Student: The target's only tryptophan sits on a strand in the site this nanobody covers. The target is a NUDIX domain-containing protein from Bacillaceae: MKNPFHHLARAVFINENKILLAQAKGDTNTFLPGGHVEFGESANETLKREIQEEMGIDCAPDHFLGLIEHKWEKKGILHCEINQLFEVKSSELSLDINPPSCEPHLSFFGVV

The starting nanobody, numbered sequentially rather than by an antibody scheme, is: QVQLVESGGGLVQAGGSLRLSCAASGYTSLIILMGWFRQAPGKEREGVAAMLIANDRPLYADSVKGRFTISRDKGKNTVYLQMDSLKPEDTATYYCAAWAFAPGFGAVYHWGQGTQVTVSS

Structure prediction before any mutation:
């Protein structure tokens, strides 16, 4: 039986009273942009890589905001997560309009 | 499931203060963000204040910075919104909201029923 353990880094982009969220097509869940920390990466390196891949922009991870644990089961498999959260800044991002997505199954939007 | 119950709304004169409370119950360990939105008649719902639960980091809309304070009782799953120097334009229904993990990756919003705040001149 597989026991997935997810080490994730998440970006908190705050601009003009909005926080940036992402959503996969067809899902009800939303999430902070980011993704899995790869072997050999720091969380900051993960955020820079994932944000570039997802949105095509450069970013600067800033304050560490906290770590959140989550356990959930799907199709009989227990998943365990740790999520490192960082405030992130970018001169290339405005939340006045929805940012473009570089991944066809994802959308990005600001939420007040 | 996360359930939210607000209290503390009411009528107050301009320059006055109110304190809103929001108690969370259910799977509260899954809450990532907890905070307050408001909606005035004929306007879209807007965020007011939020707290990142992991480190109690507060976030505020520019229109309320310096006047409103969000806080949390760590021994209880309750957040408070202290609203000082109230203005007539703060009149709205105030909703508690929690953005909490759901099965799968990510989170969903949970909403309270709302509490009315009316600021008279």
């Amino acid at each position: 039986m597989k026991n997935p353990f997810h080490h994730l880094a998440r970006a908190v982009f705050i601009n003009e009273n909005k926080i940036l969220l992402a959503q996969a097509k067809g899902d009800t869940n939303t999430f902070l942009p980011g993704g899995h920390v790869e072997f050999g990466e720091s969380a900051n390196e993960t955020l820079k890589r994932e944000i570039q891949e997802e949105m095509g922009i450069d970013c600067a991870p800033d304050h560490f905001l906290g770590l959140i644990e989550h356990k959930w089961e799907k199709k009989g498999i227990l998943h365990c997560e740790i999520n490192q959260l960082f405030e992130v800044k970018s001169s290339e991002l405005s939340l006045d309009i929805n940012p473009p997505s570089c991944e066809p199954h994802l959308s990005f939007f600001g939420v007040v | 499931q996360v359930q939210l119950v607000e209290s503390g709304g009411g009528l107050v004169q301009a320059g006055g203060s109110l304190r809103l409370s929001c108690a969370a119950s259910g799977y509260t360990s899954l809450i990532i963000l907890m905070g307050w939105f408001r909606q005035a008649p004929g306007k879209e719902r807007e965020g007011v204040a939020a707290m990142l639960i992991a480190n109690d980091r507060p976030l505020y809309a520019d229109s309320v910075k310096g006047r409103f304070t969000i806080s949390r009782d760590k021994g209880k799953n309750t957040v408070y919104l202290q609203m000082d120097s109230l203005k007539p334009e703060d009149t709205a229904t105030y909703y508690c909201a929690a953005w909490a993990f759901a099965p799968g990756f990510g989170a969903v919003y949970h909403w309270g029923q709302g509490t009315q705040v009316t600021v008279s001149s």

How do they meet?

Tutor: Every structure and binding effect here is a model's prediction, with no assay behind it. That tryptophan, W72, lies against the binder's F105 in CDR3. The binder's W99 rests on target L21, T30, F31 and L32, while its R57 in CDR2 forms a salt bridge with target E87. Each mutant is compared with the parent, the best design so far.

Student: What does the binder edit G106L in CDR3 do?

Tutor: It is predicted to destabilize the complex greatly. The glycine only grazes target N29, T30 and F31, and with leucine no reliable pose emerges. A branched, nonpolar side chain may suit this partly polar spot poorly.

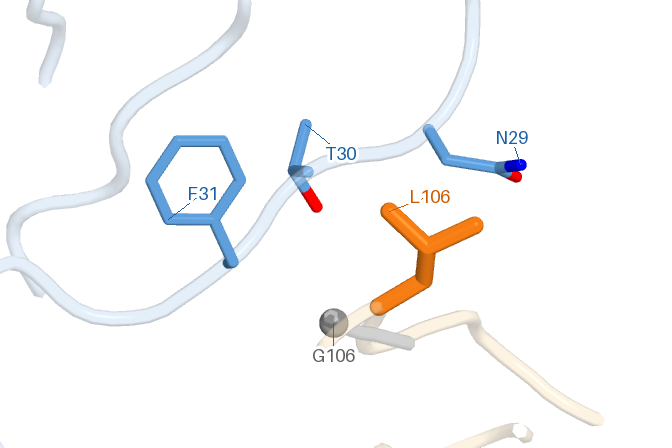
G106L near target N29, T30 and F31, with the old side chain gray, the new one orange and target residues blue. Each close-up shows one of several predicted models, with close polar atoms joined by dashes; the text goes by what most predictions agree on, which may be fewer bonds.

Student: And L33I, in CDR1?

Tutor: Predicted affinity decreases. Either side chain rests on target I19, but the binder's F105 loses its contact with W72 and its backbone hydrogen bond to N29. Branching nearer the backbone may shift the fit.

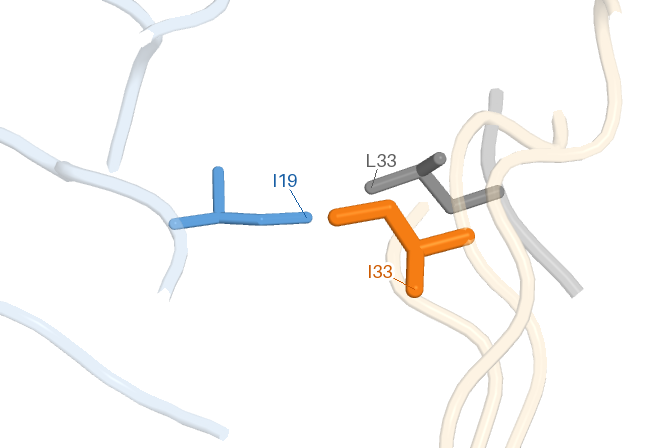
L33I beside target I19.

Student: What about L33W with W99Q?

Tutor: Predicted affinity decreases sharply, and the mutant cannot be placed with confidence. Tryptophan might crowd target I19, or glutamine might cover the hydrophobic patch around L21 too poorly. The edits cannot be judged separately.

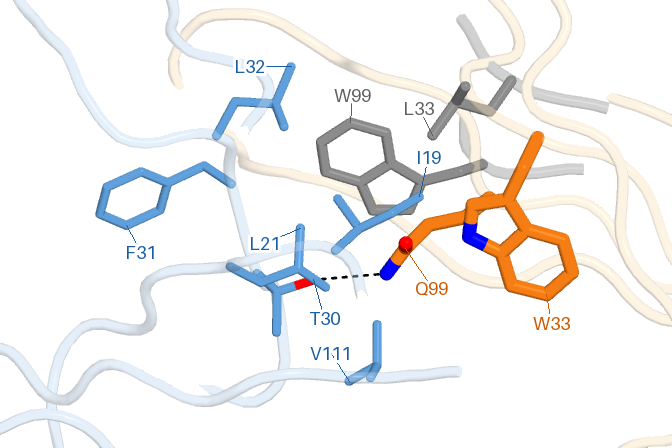
L33W and W99Q with target I19, L21, T30, F31 and L32.

Student: How do N55S, G106Y and A107N fare together?

Tutor: They are predicted to destabilize the complex severely. In the parent, N55 touches target L65, G106 skims the stretch from N29 to F31, and A107 pairs backbones with T30. Larger side chains might disturb that pairing, but no dependable pose is available to show it.

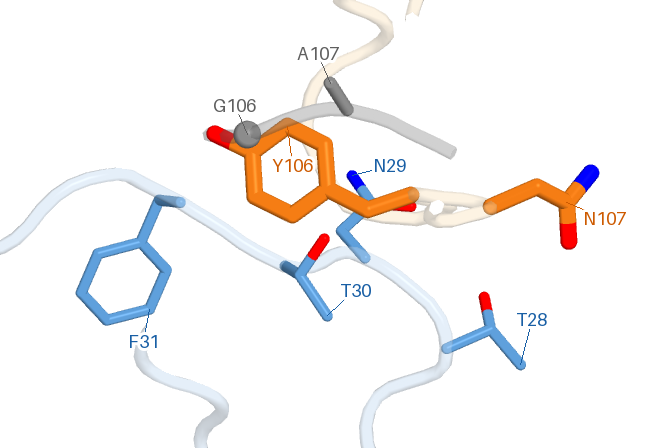
G106Y and A107N, laid onto the parent's pose, near target N29, T30 and F31.

Student: Suppose the edits are L30S, P103V and G106K.

Tutor: Predicted affinity increases, and this mutant becomes the parent. K106 forms a salt bridge with target D27 and lies along N29 and F31, so a flexible, positive side chain may suit this spot where leucine does not. V103 trades proline's backbone hydrogen bond to N29 for packing against W72 and K74. S30 makes little contact, but the binder's Y27 now hydrogen-bonds to H70 and the K71 backbone. No single edit can take the credit.

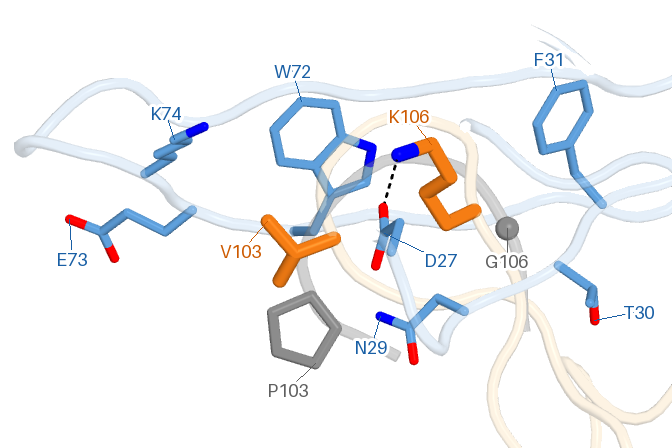
G106K and P103V with target D27, N29, F31, W72 and K74.

Student: What happens with W99Y?

Tutor: It is predicted to stabilize the complex and is carried forward. Tyrosine gives up packing on target T30, F31 and L32, but keeps L21 and the T30 hydrogen bond, and adds a bond to the F31 backbone. That polar contact plausibly makes up for the smaller ring.

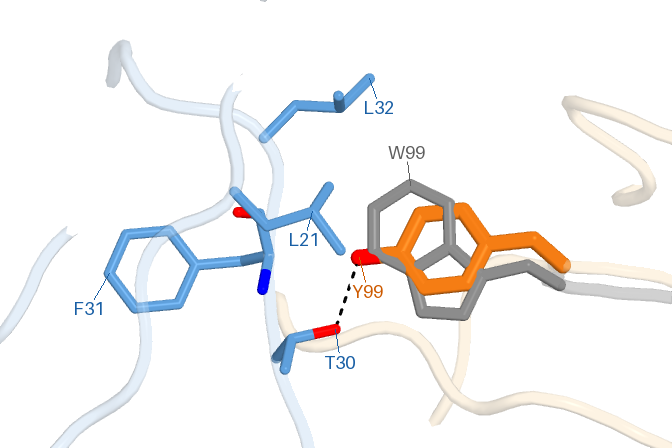
W99Y with target L21, T30, F31 and L32.

Student: And A54R in CDR2, combined with F105P?

Tutor: A large decrease in predicted affinity follows. R54 gains packing and a backbone hydrogen bond at target L65. However, F105 fills a pocket lined by H6, L8, H36, W72 and E81, and its backbone bonds to R10, whereas proline touches only W72. Emptying that pocket is the likelier cause.

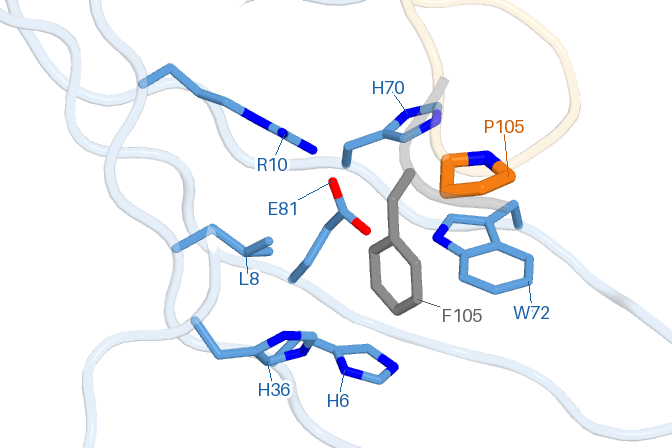
F105P with target H6, L8, R10, H36, W72 and E81.

Student: How about S30T with Y99F?

Tutor: The pair is predicted to destabilize the complex markedly. The binder's new threonine adds contact with target I68, and phenylalanine sits against L21 and L32. Without tyrosine's hydroxyl, though, the hydrogen bonds to target T30 and F31 vanish. This suggests that position 99 needs a polar group, although the other edit may contribute.

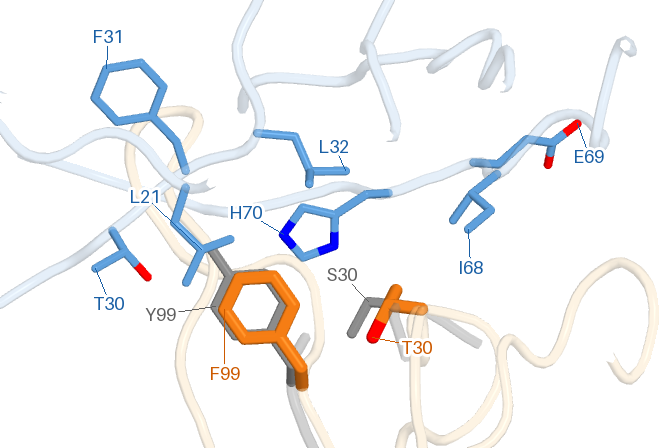
Y99F and S30T with target L21, T30, F31, L32, I68 and H70.

Student: What does A107G do?

Tutor: Predicted affinity is essentially unchanged, so the parent stays. The hydrogen bond to target T30 runs from backbone to backbone, and glycine makes it without alanine's methyl group.

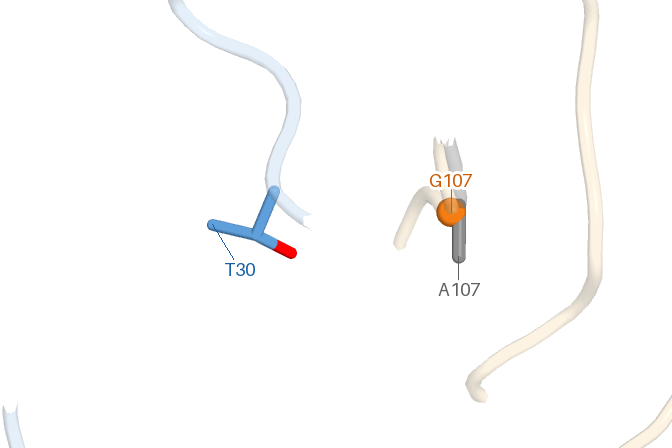
A107G beside target T30.

Student: What comes of S30D, L33M and Y99L?

Tutor: Predicted affinity decreases steeply. D30 hydrogen-bonds to target H70 and M33 lies against I19, but the binder's Y27 loses its hold on H70 and K71. L99 hardly reaches L21 and lacks tyrosine's hydrogen bonds, probably a major cost, though three edits share the result.

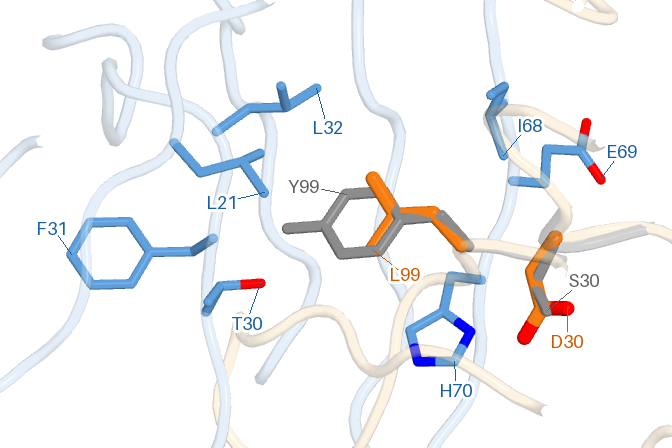
Y99L and S30D with target L21, T30, F31 and H70.

Student: And G104D, in CDR3?

Tutor: The predicted stability of the complex holds steady, and the edit is not kept. Glycine only brushes target W72, while aspartate forms a salt bridge with K74. The binder's V103 loses its own contact with that lysine, so gain and loss may cancel.

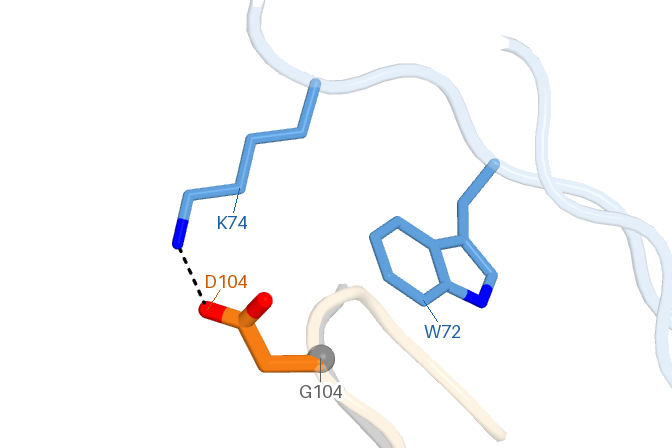
G104D with target W72 and K74.

Student: What about L33I with F101K?

Tutor: Together they are predicted to destabilize the complex strongly. Position 33 scarcely meets target I19 either way. F101 nestles among R10, I68, H70 and N83, while lysine retains only H70 of these. It reaches E81 for a salt bridge but brings positive charge close to R10. Lost packing and repulsion probably hurt, though L33I is also unfavorable alone in the starting design.

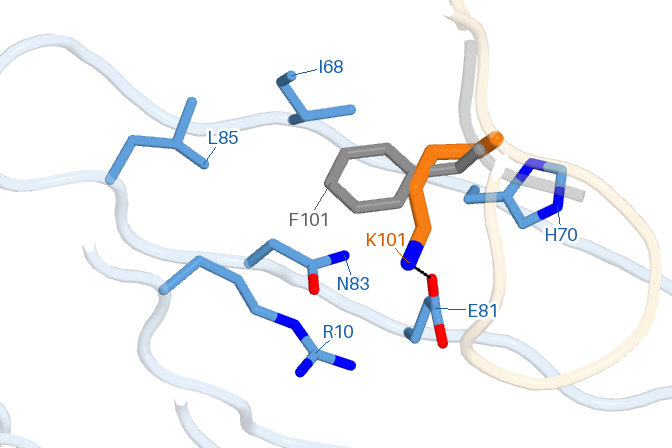
F101K with target R10, I68, H70, E81 and N83.

Student: How does the mutant with I31P, V103I and G104N compare?

Tutor: Predicted affinity stays about level, and the parent remains. Position 31 is barely in reach of target I68 with either residue. I103 keeps W72, and N104 takes over K74, adding a hydrogen bond. The binder's S29 replaces Y27 at target H70, so contacts seem mostly to change hands.

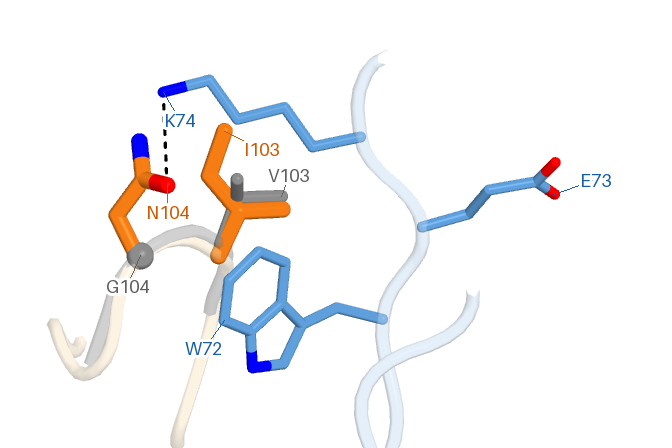
V103I and G104N with target W72 and K74.

Student: And Y99W with A107G?

Tutor: This pair is predicted to stabilize the complex, giving a new parent. Tryptophan loses the bond to the target's F31 backbone but packs against F31 and L32 as well as L21, still hydrogen-bonding to T30. G107 keeps the backbone pairing. Since A107G alone is neutral and tyrosine beats tryptophan alongside A107, the edits appear to cooperate. Perhaps glycine lets the larger ring settle.

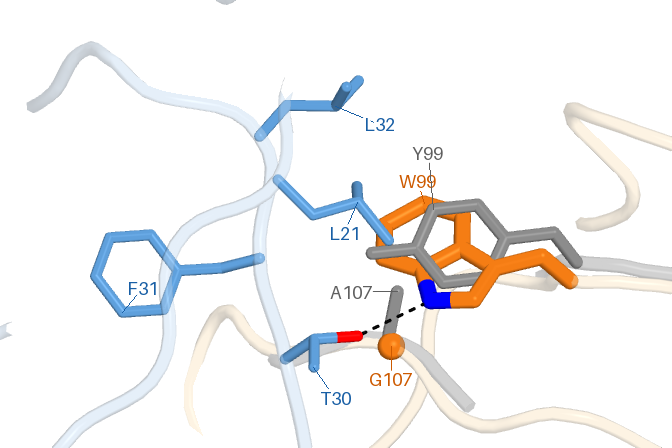
Y99W and A107G with target L21, T30, F31 and L32.

Student: What does Y27Q do in CDR1?

Tutor: It leaves predicted affinity much the same and is not adopted. Glutamine keeps none of tyrosine's contacts with target H70 and K71, but the binder's S30 gains a hydrogen bond to H70, which may compensate.

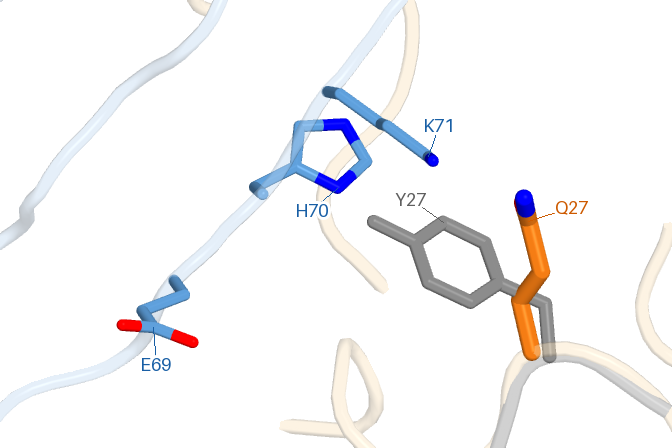
Y27Q near target H70 and K71.

Student: And V108Q, in CDR3?

Tutor: There is no appreciable change in predicted affinity, so valine stays. It leans on target N29, which glutamine only skims, suggesting that this contact contributes little.

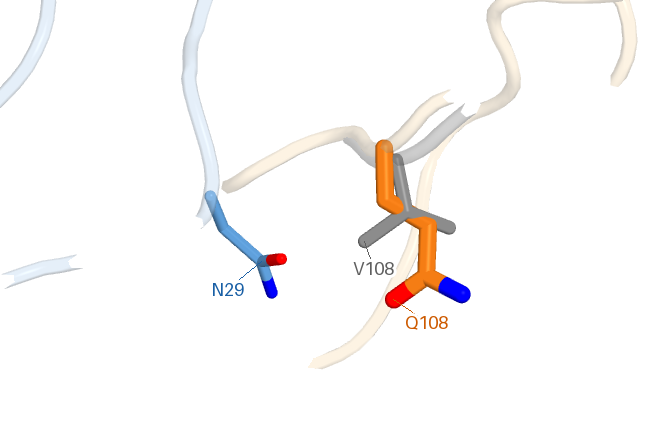
V108Q beside target N29.

Student: What about W99T?

Tutor: Predicted affinity decreases drastically, with no trustworthy pose. Threonine can form hydrogen bonds, but is presumably too short to replace a ring that spans target L21, F31 and L32 while bonding to T30.

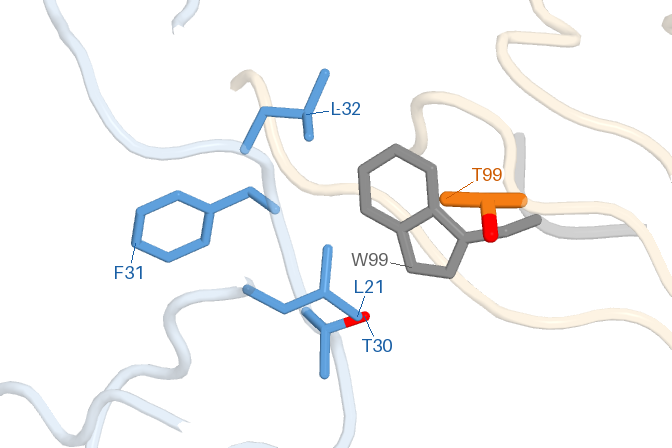
W99T with target L21, T30, F31 and L32.

Student: Which design comes out best overall?

Tutor: The one carrying L30S, P103V, G106K and A107G, with tryptophan back at 99. Its predicted affinity is far above the starting design's, and its interface is modelled with confidence. Its sequence is: QVQLVESGGGLVQAGGSLRLSCAASGYTSSIILMGWFRQAPGKEREGVAAMLIANDRPLYADSVKGRFTISRDKGKNTVYLQMDSLKPEDTATYYCAAWAFAVGFKGVYHWGQGTQVTVSS

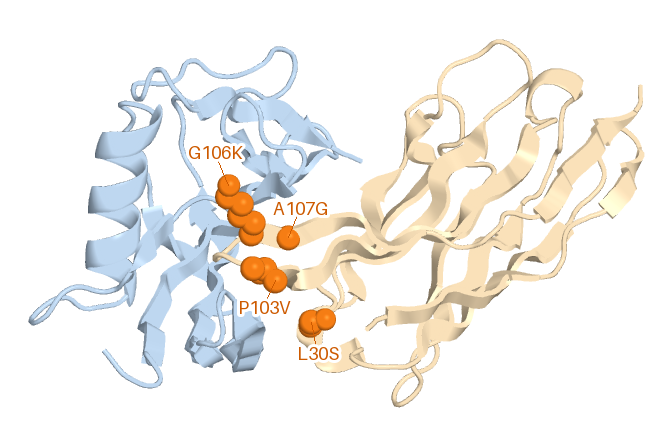
The whole final complex, with the target pale blue, the binder pale orange and side chains that differ from the start as orange spheres.

Student: So what does this target want from a binder?

Tutor: The predictions favor an interface carried by CDR3. Binder position 99 does best with an aromatic ring that can also hydrogen-bond to target T30: tyrosine alongside A107, or tryptophan alongside G107. Phenylalanine suits both 101, against target I68 and H70, and 105, in the pocket by H36 and W72. The best design also has lysine at 106 facing target D27, valine at 103 against W72, and a small residue at 107 pairing backbones with T30. Outside CDR3, it keeps L33 at target I19 and R57 at E87, while positions 27, 104 and 108 tolerate the changes tried.

The predictions argue against leucine at 106, isoleucine at 33 and threonine at 99. Less directly, they disfavor a purely nonpolar side chain at 99, loss of the ring at 105, and positive charge at 101 beside target R10.